User: A histidine on a target helix lies against the light-chain loops of this antibody Fv. The target is a DUF3343 domain-containing protein from a Clostridiaceae bacterium.

Target: MEQQPEKKVNYVFLPDTASVMALYEVVHGASIRCTIAPTPREADHCCGVCLIFEDDTMQNKIRELAEAHAIPIDAFWSQSDRNDPERYRFC

Starting Fv, numbered sequentially along each chain: VH: QVQLQQPGAELVKPGTSMKLSCKASGYDLTLYAFHWVKQRPGQGLEWIGMILFLDGYTKYNENFKSKATLTVDKSSSTAYMQFSSLTSEDSAVYYCVRRGLTINKLGDLDEYWGQGTTLTVSS VL: DIVLTQSPASLAVSLGQRATISCRASESLTLSGVSYLHWYQQKPGQPPKLLIFRASKLQSGIPVRFSGSGSRTDFTLTINPVEADDVATYYCHQDVQPPQTFGSGTKLEIK

How should I read the outcomes?

Advisor: All structures and binding effects here come from prediction, with nothing measured in a laboratory. Each step is compared with the parent, the best design so far.

User: What about light-chain Y36F+K57R? Y36 rests against that histidine, target H28, while K57 has no steady contact.

Advisor: Predicted affinity falls sharply, and no reliable pose emerges. Both edits are chemically mild, and their effects cannot be separated.

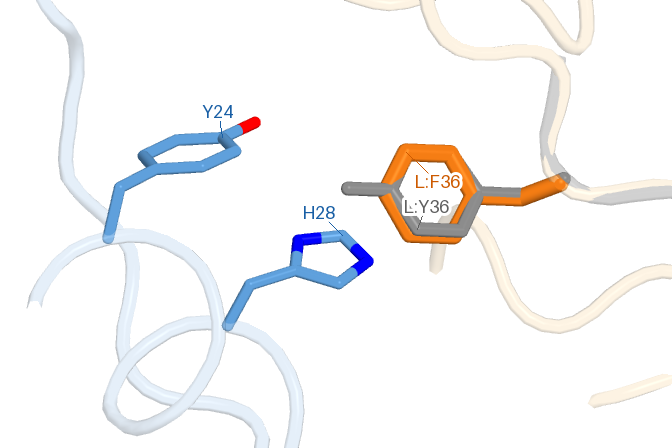
Light-chain Y36F on the parent's pose near target Y24 and H28, with the old side chain gray, the new orange and target residues blue. These views use one predicted model apiece and draw its polar contacts as dashes; the text follows the consensus of the predictions, so the two can differ.

User: Heavy-chain I103 grazes target E25. What does I103V do?

Advisor: The modelled interaction is about unchanged, so the parent stays. Valine also grazes E25, suggesting the missing carbon contributes little.

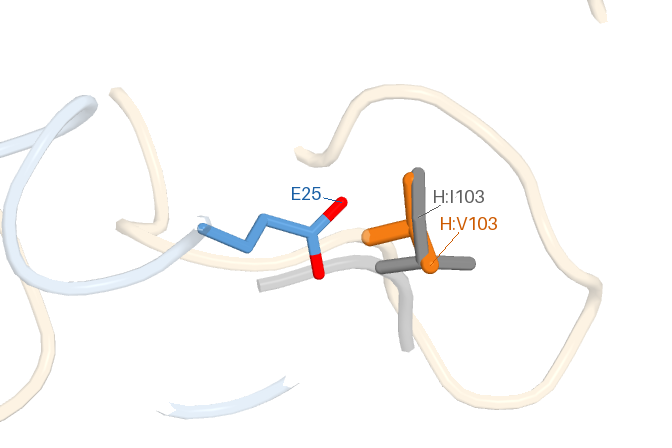
Heavy-chain I103V beside target E25.

User: Light-chain D95, in CDR-L3, has a backbone hydrogen bond with target H28. And D95L?

Advisor: It is strongly disfavored by the calculation, with no dependable placement. Leucine retains the backbone atoms, so aspartate may help by shaping the loop or its polar surroundings.

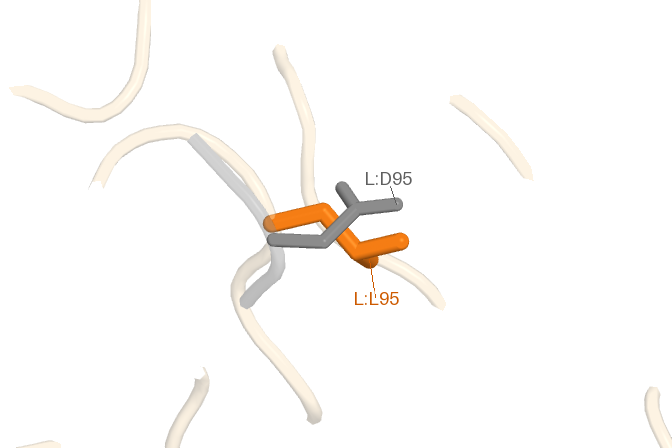
Light-chain D95L on the parent's pose, with no target residue near enough to draw.

User: In CDR-H2, heavy-chain L52 touches target A30, and Y57 lies against target I32, M58 and K61. How does L52M+Y57D fare?

Advisor: It is predicted to bind worse. M52 keeps the A30 contact and D57 forms a salt bridge with K61, but the ring's packing disappears, and heavy-chain L101 loses target H69. The charge pair may not repay the lost packing, though neither edit is isolated.

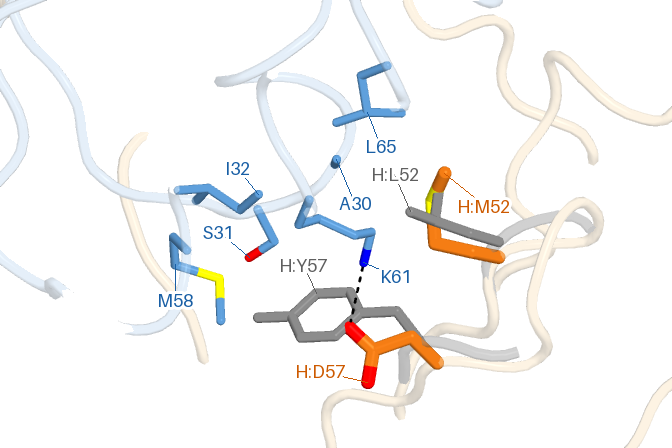
Heavy-chain L52M+Y57D near target A30, I32, M58 and K61.

User: What if light-chain Y36, against target H28, takes Y36L?

Advisor: Expect a much weaker binder, with no trustworthy pose. Leucine probably cannot reproduce the flat face that a ring offers histidine.

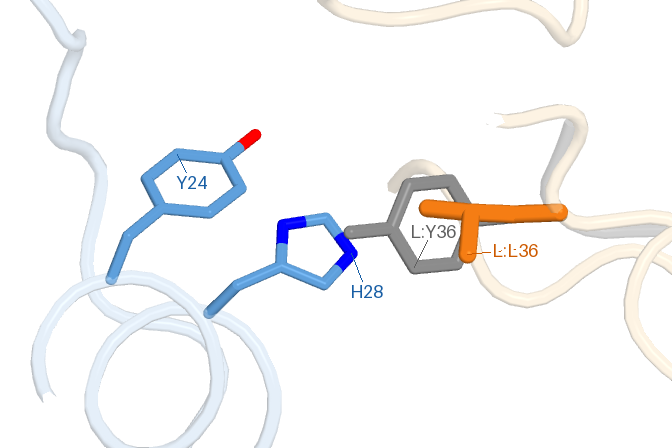
Light-chain Y36L on the parent's pose near target Y24 and H28.

User: Light-chain R54, in CDR-L2, forms a salt bridge with target E25. What happens with R54H?

Advisor: The modelled interaction gets far weaker and the pose becomes uncertain. Histidine is shorter and mostly neutral, so it likely cannot sustain the bridge.

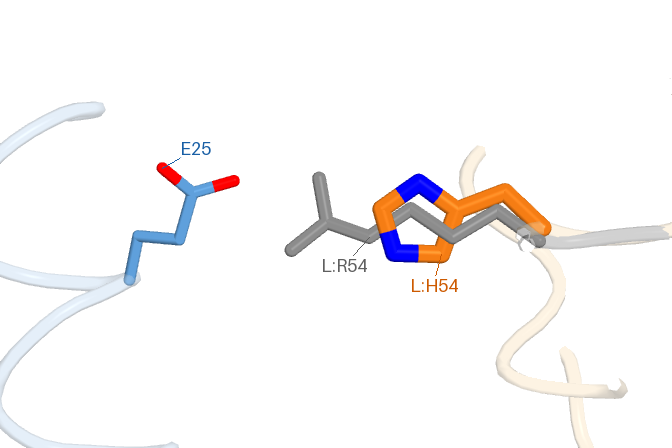
Light-chain R54H on the parent's pose near target E25.

User: And light-chain Y36S, at the tyrosine touching target H28?

Advisor: Predicted affinity falls steeply, without a settled pose. Serine offers a hydroxyl, but presumably lacks the ring's reach and surface.

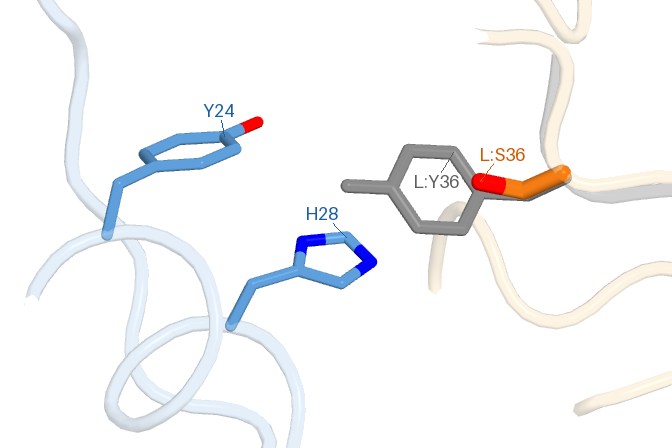
Light-chain Y36S on the parent's pose near target Y24 and H28.

User: What does heavy-chain I103N do where isoleucine brushes target E25?

Advisor: Predicted affinity holds about level, and the starting design remains the parent. Asparagine makes no steady contact, so this position seems peripheral.

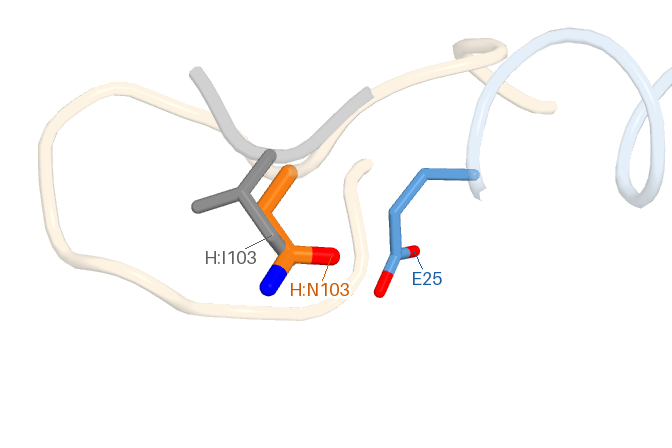
Heavy-chain I103N beside target E25.

User: Light-chain L31, in CDR-L1, only skims target Y24 and H28. What about L31N?

Advisor: Predicted affinity rises, making this the new parent. N31 sits against Y24, hydrogen-bonds with it through both backbone and side chain, and bonds to the backbone of target C34. Its amide apparently satisfies polar groups that leucine cannot. Meanwhile, heavy-chain Y57 loses target I32.

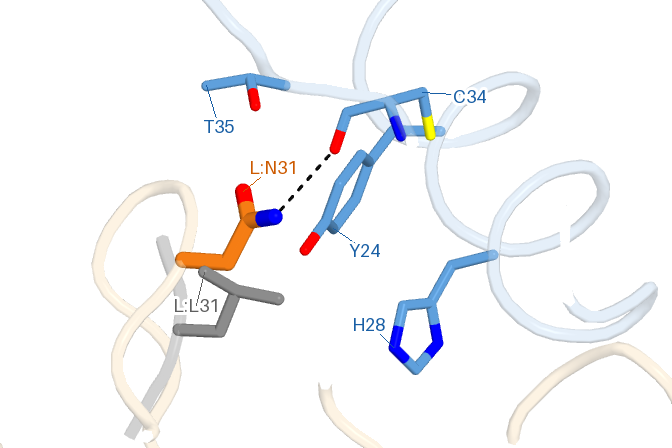
Light-chain L31N near target Y24, H28, C34 and T35.

User: Heavy-chain L52 contacts target A30, and L54 just reaches target A68. How does L52K+L54Y do?

Advisor: It is predicted to bind far worse, and the model cannot place it confidently. A charge beside nonpolar A30 or crowding by tyrosine could each be responsible.

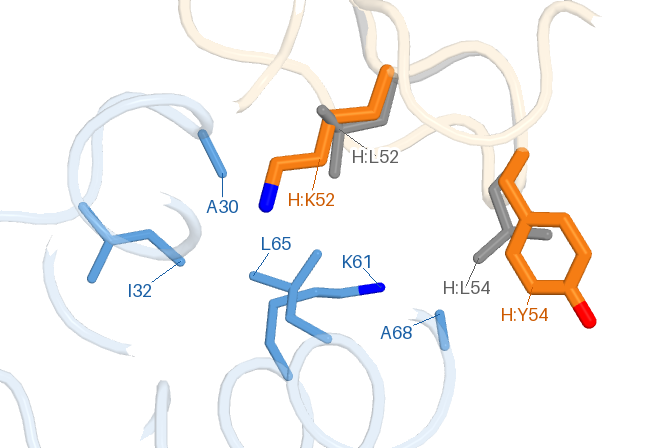
Heavy-chain L52K+L54Y on the parent's pose near target A30, K61 and A68.

User: Light-chain P98, in CDR-L3, lightly touches target S31 and R33. And P98V?

Advisor: The calculation favors it, so it is carried forward. Valine merely brushes S31, and the contacts do not explain the gain.

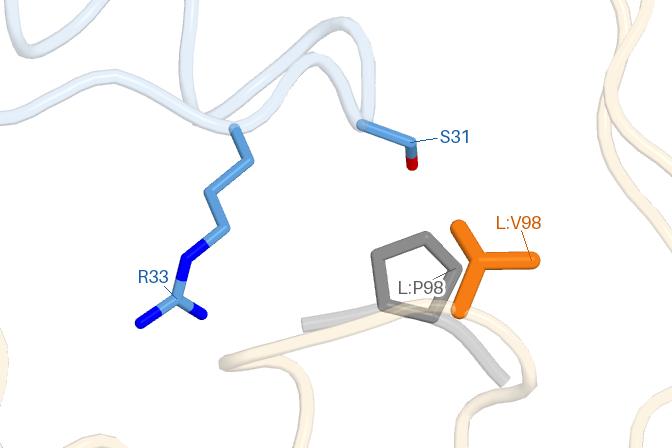
Light-chain P98V near target S31 and R33.

User: Heavy-chain D55 forms a salt bridge with target K61 but lies near the like-charged target E64. What does D55G do?

Advisor: The calculation is roughly indifferent, and the parent stays. Glycine only grazes K61, while heavy-chain L54 gains a backbone hydrogen bond with K61 and contacts with target E64 and L65. These, plus relieved repulsion, may offset the lost bridge.

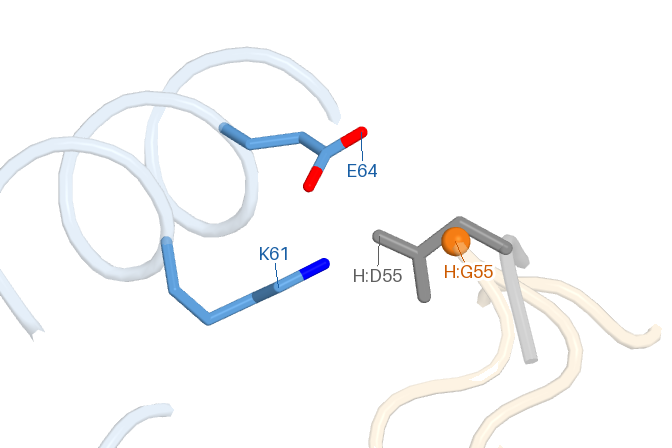
Heavy-chain D55G near target K61 and E64.

User: Heavy-chain L31, in CDR-H1, leans on target A68 and H69. What about L31G?

Advisor: It is predicted to bind about as well and is not kept. Glycine scarcely reaches H69, so the leucine's packing appears dispensable.

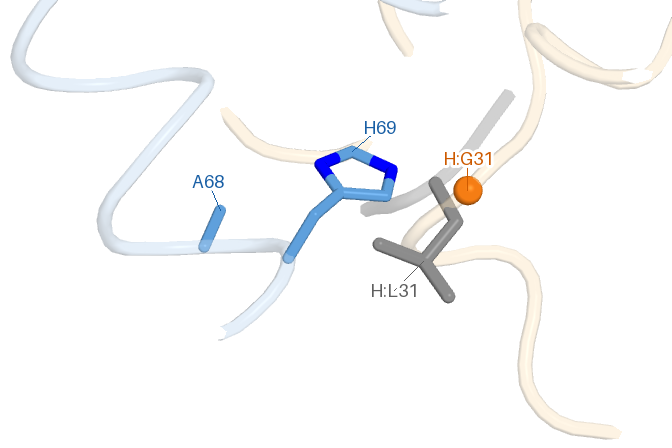
Heavy-chain L31G near target A68 and H69.

User: Light-chain Y36 now touches target Y24 and H28 and hydrogen-bonds with Y24. How does Y36K fare?

Advisor: It is heavily disfavored by the calculation, leaving no credible pose. A flexible, charged chain seems a poor substitute for a ring beside two target rings.

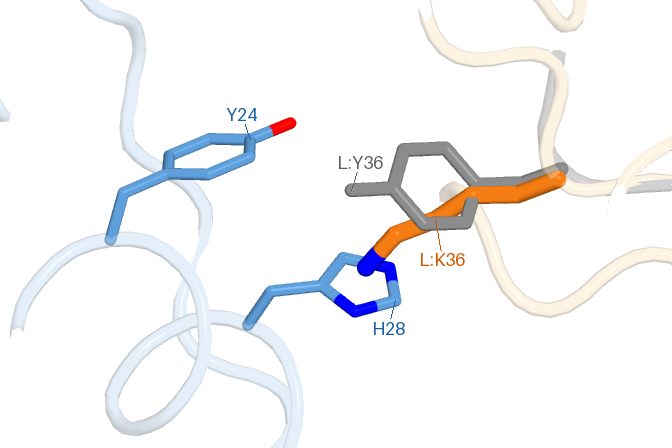
Light-chain Y36K on the parent's pose near target Y24 and H28.

User: Light-chain N31 currently hydrogen-bonds with target Y24, T35 and the C34 backbone. And N31S?

Advisor: The modelled interaction gets weaker. Serine keeps the Y24 hydrogen bonds but loses the packing there and the links to C34 and T35, probably because it is too short. Elsewhere, heavy-chain L101 gains target H69 and heavy-chain M50 loses target S31.

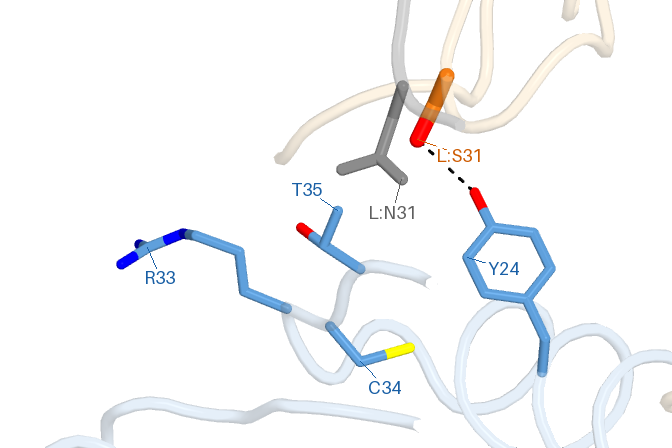
Light-chain N31S near target Y24, C34 and T35.

User: Heavy-chain Y57 rests on target M58 and K61. What happens with Y57R?

Advisor: This is expected to be a far weaker binder. Arginine hardly contacts M58, and light-chain N31 loses its bond to target T35. Lost ring packing and a positive charge near K61 are plausible causes.

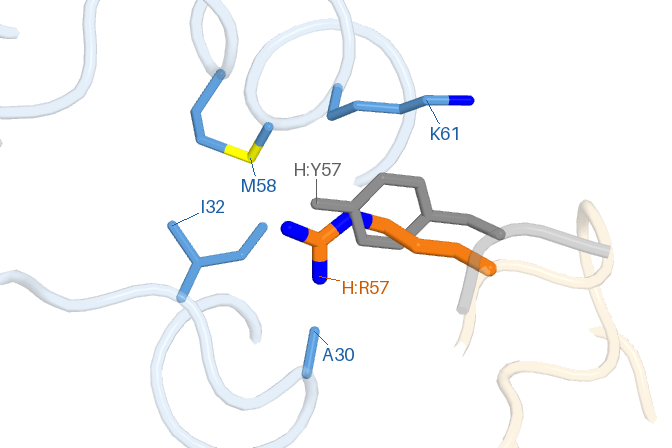
Heavy-chain Y57R near target A30, I32, M58 and K61.

User: Light-chain S32 touches target Y24 and I36 and hydrogen-bonds to the I36 backbone. What about S32D?

Advisor: Predicted affinity falls a long way. Aspartate keeps those contacts and adds target T35, but light-chain N31 loses its T35 bond. Heavy-chain M50 also loses target S31, while heavy-chain L101 gains target H69. Partly burying a carboxylate may be costly and disturb the neighboring hydrogen bonds.

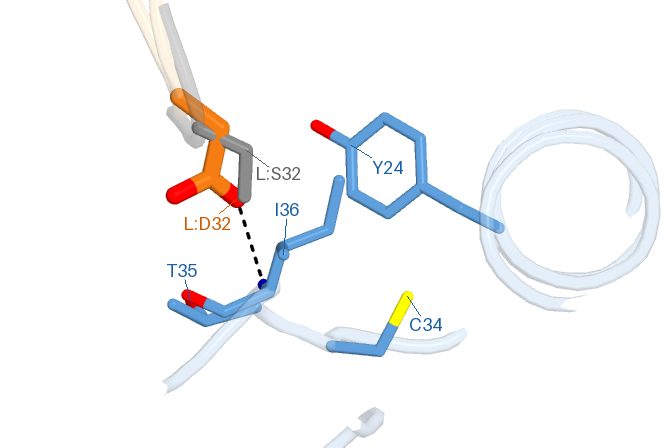
Light-chain S32D near target Y24, C34, T35 and I36.

User: How about heavy-chain Y57W + light-chain Y36F? Y57 contacts target M58 and K61, while Y36 contacts target Y24 and H28 and hydrogen-bonds with Y24.

Advisor: The pair is predicted to bind better and becomes the parent. W57 spreads across target A30, I32, M58 and K61, and F36 keeps both ring contacts without the hydrogen bond. The larger indole may cover the nonpolar patch more fully, but neither edit can be credited alone. Y36F also appears in the disfavored pair with light-chain K57R, so its accompanying edit or the parent seems to matter.

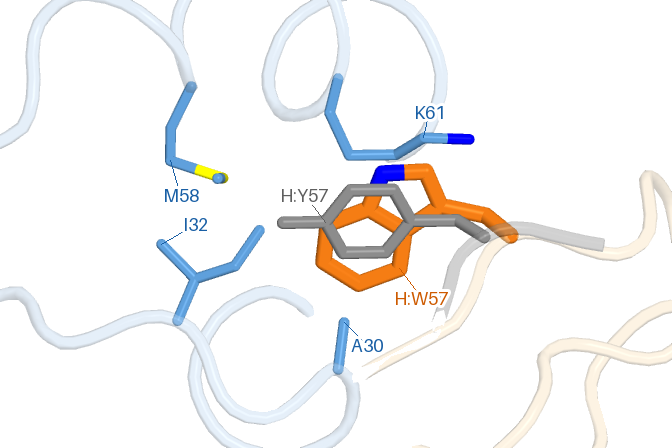
Heavy-chain Y57W near target A30, I32, M58 and K61.

User: Which design is best overall, and what does this target want?

Advisor: The best carries heavy-chain Y57W and light-chain L31N+Y36F+P98V. It is predicted to bind far better than the start, with a confidently modelled interface.

Final Fv: VH: QVQLQQPGAELVKPGTSMKLSCKASGYDLTLYAFHWVKQRPGQGLEWIGMILFLDGWTKYNENFKSKATLTVDKSSSTAYMQFSSLTSEDSAVYYCVRRGLTINKLGDLDEYWGQGTTLTVSS VL: DIVLTQSPASLAVSLGQRATISCRASESLTNSGVSFLHWYQQKPGQPPKLLIFRASKLQSGIPVRFSGSGSRTDFTLTINPVEADDVATYYCHQDVQVPQTFGSGTKLEIK

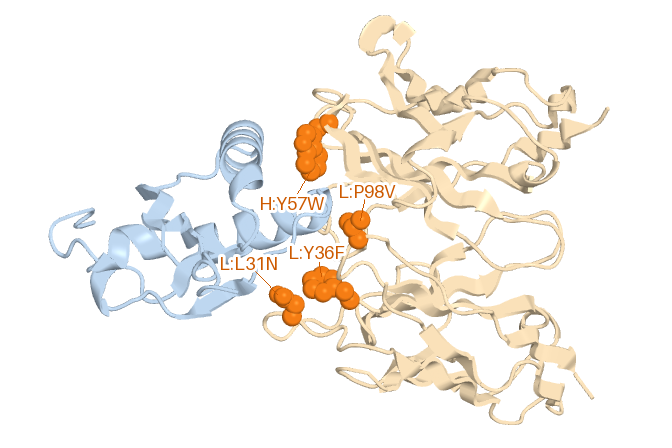
The final complex, with the target pale blue, the binder pale orange and side chains that differ from the start as orange spheres.

The predictions favor an aromatic ring at light-chain 36, against target Y24 and H28, and another at heavy-chain 57, over the nonpolar patch around target M58. In the light chain, they favor asparagine at 31 for hydrogen bonds with target Y24, C34 and T35, a small neutral serine at 32, arginine at 54 facing target E25, and aspartate at 95 by target H28. Valine is preferred to proline at light-chain 98, for unclear reasons.

Heavy-chain 31, 55 and 103 tolerate the substitutions tried. The calculations argue against trading either ring for a charged side chain, putting leucine or serine at light-chain 36, adding an acid at light-chain 32, or shortening light-chain N31 or R54.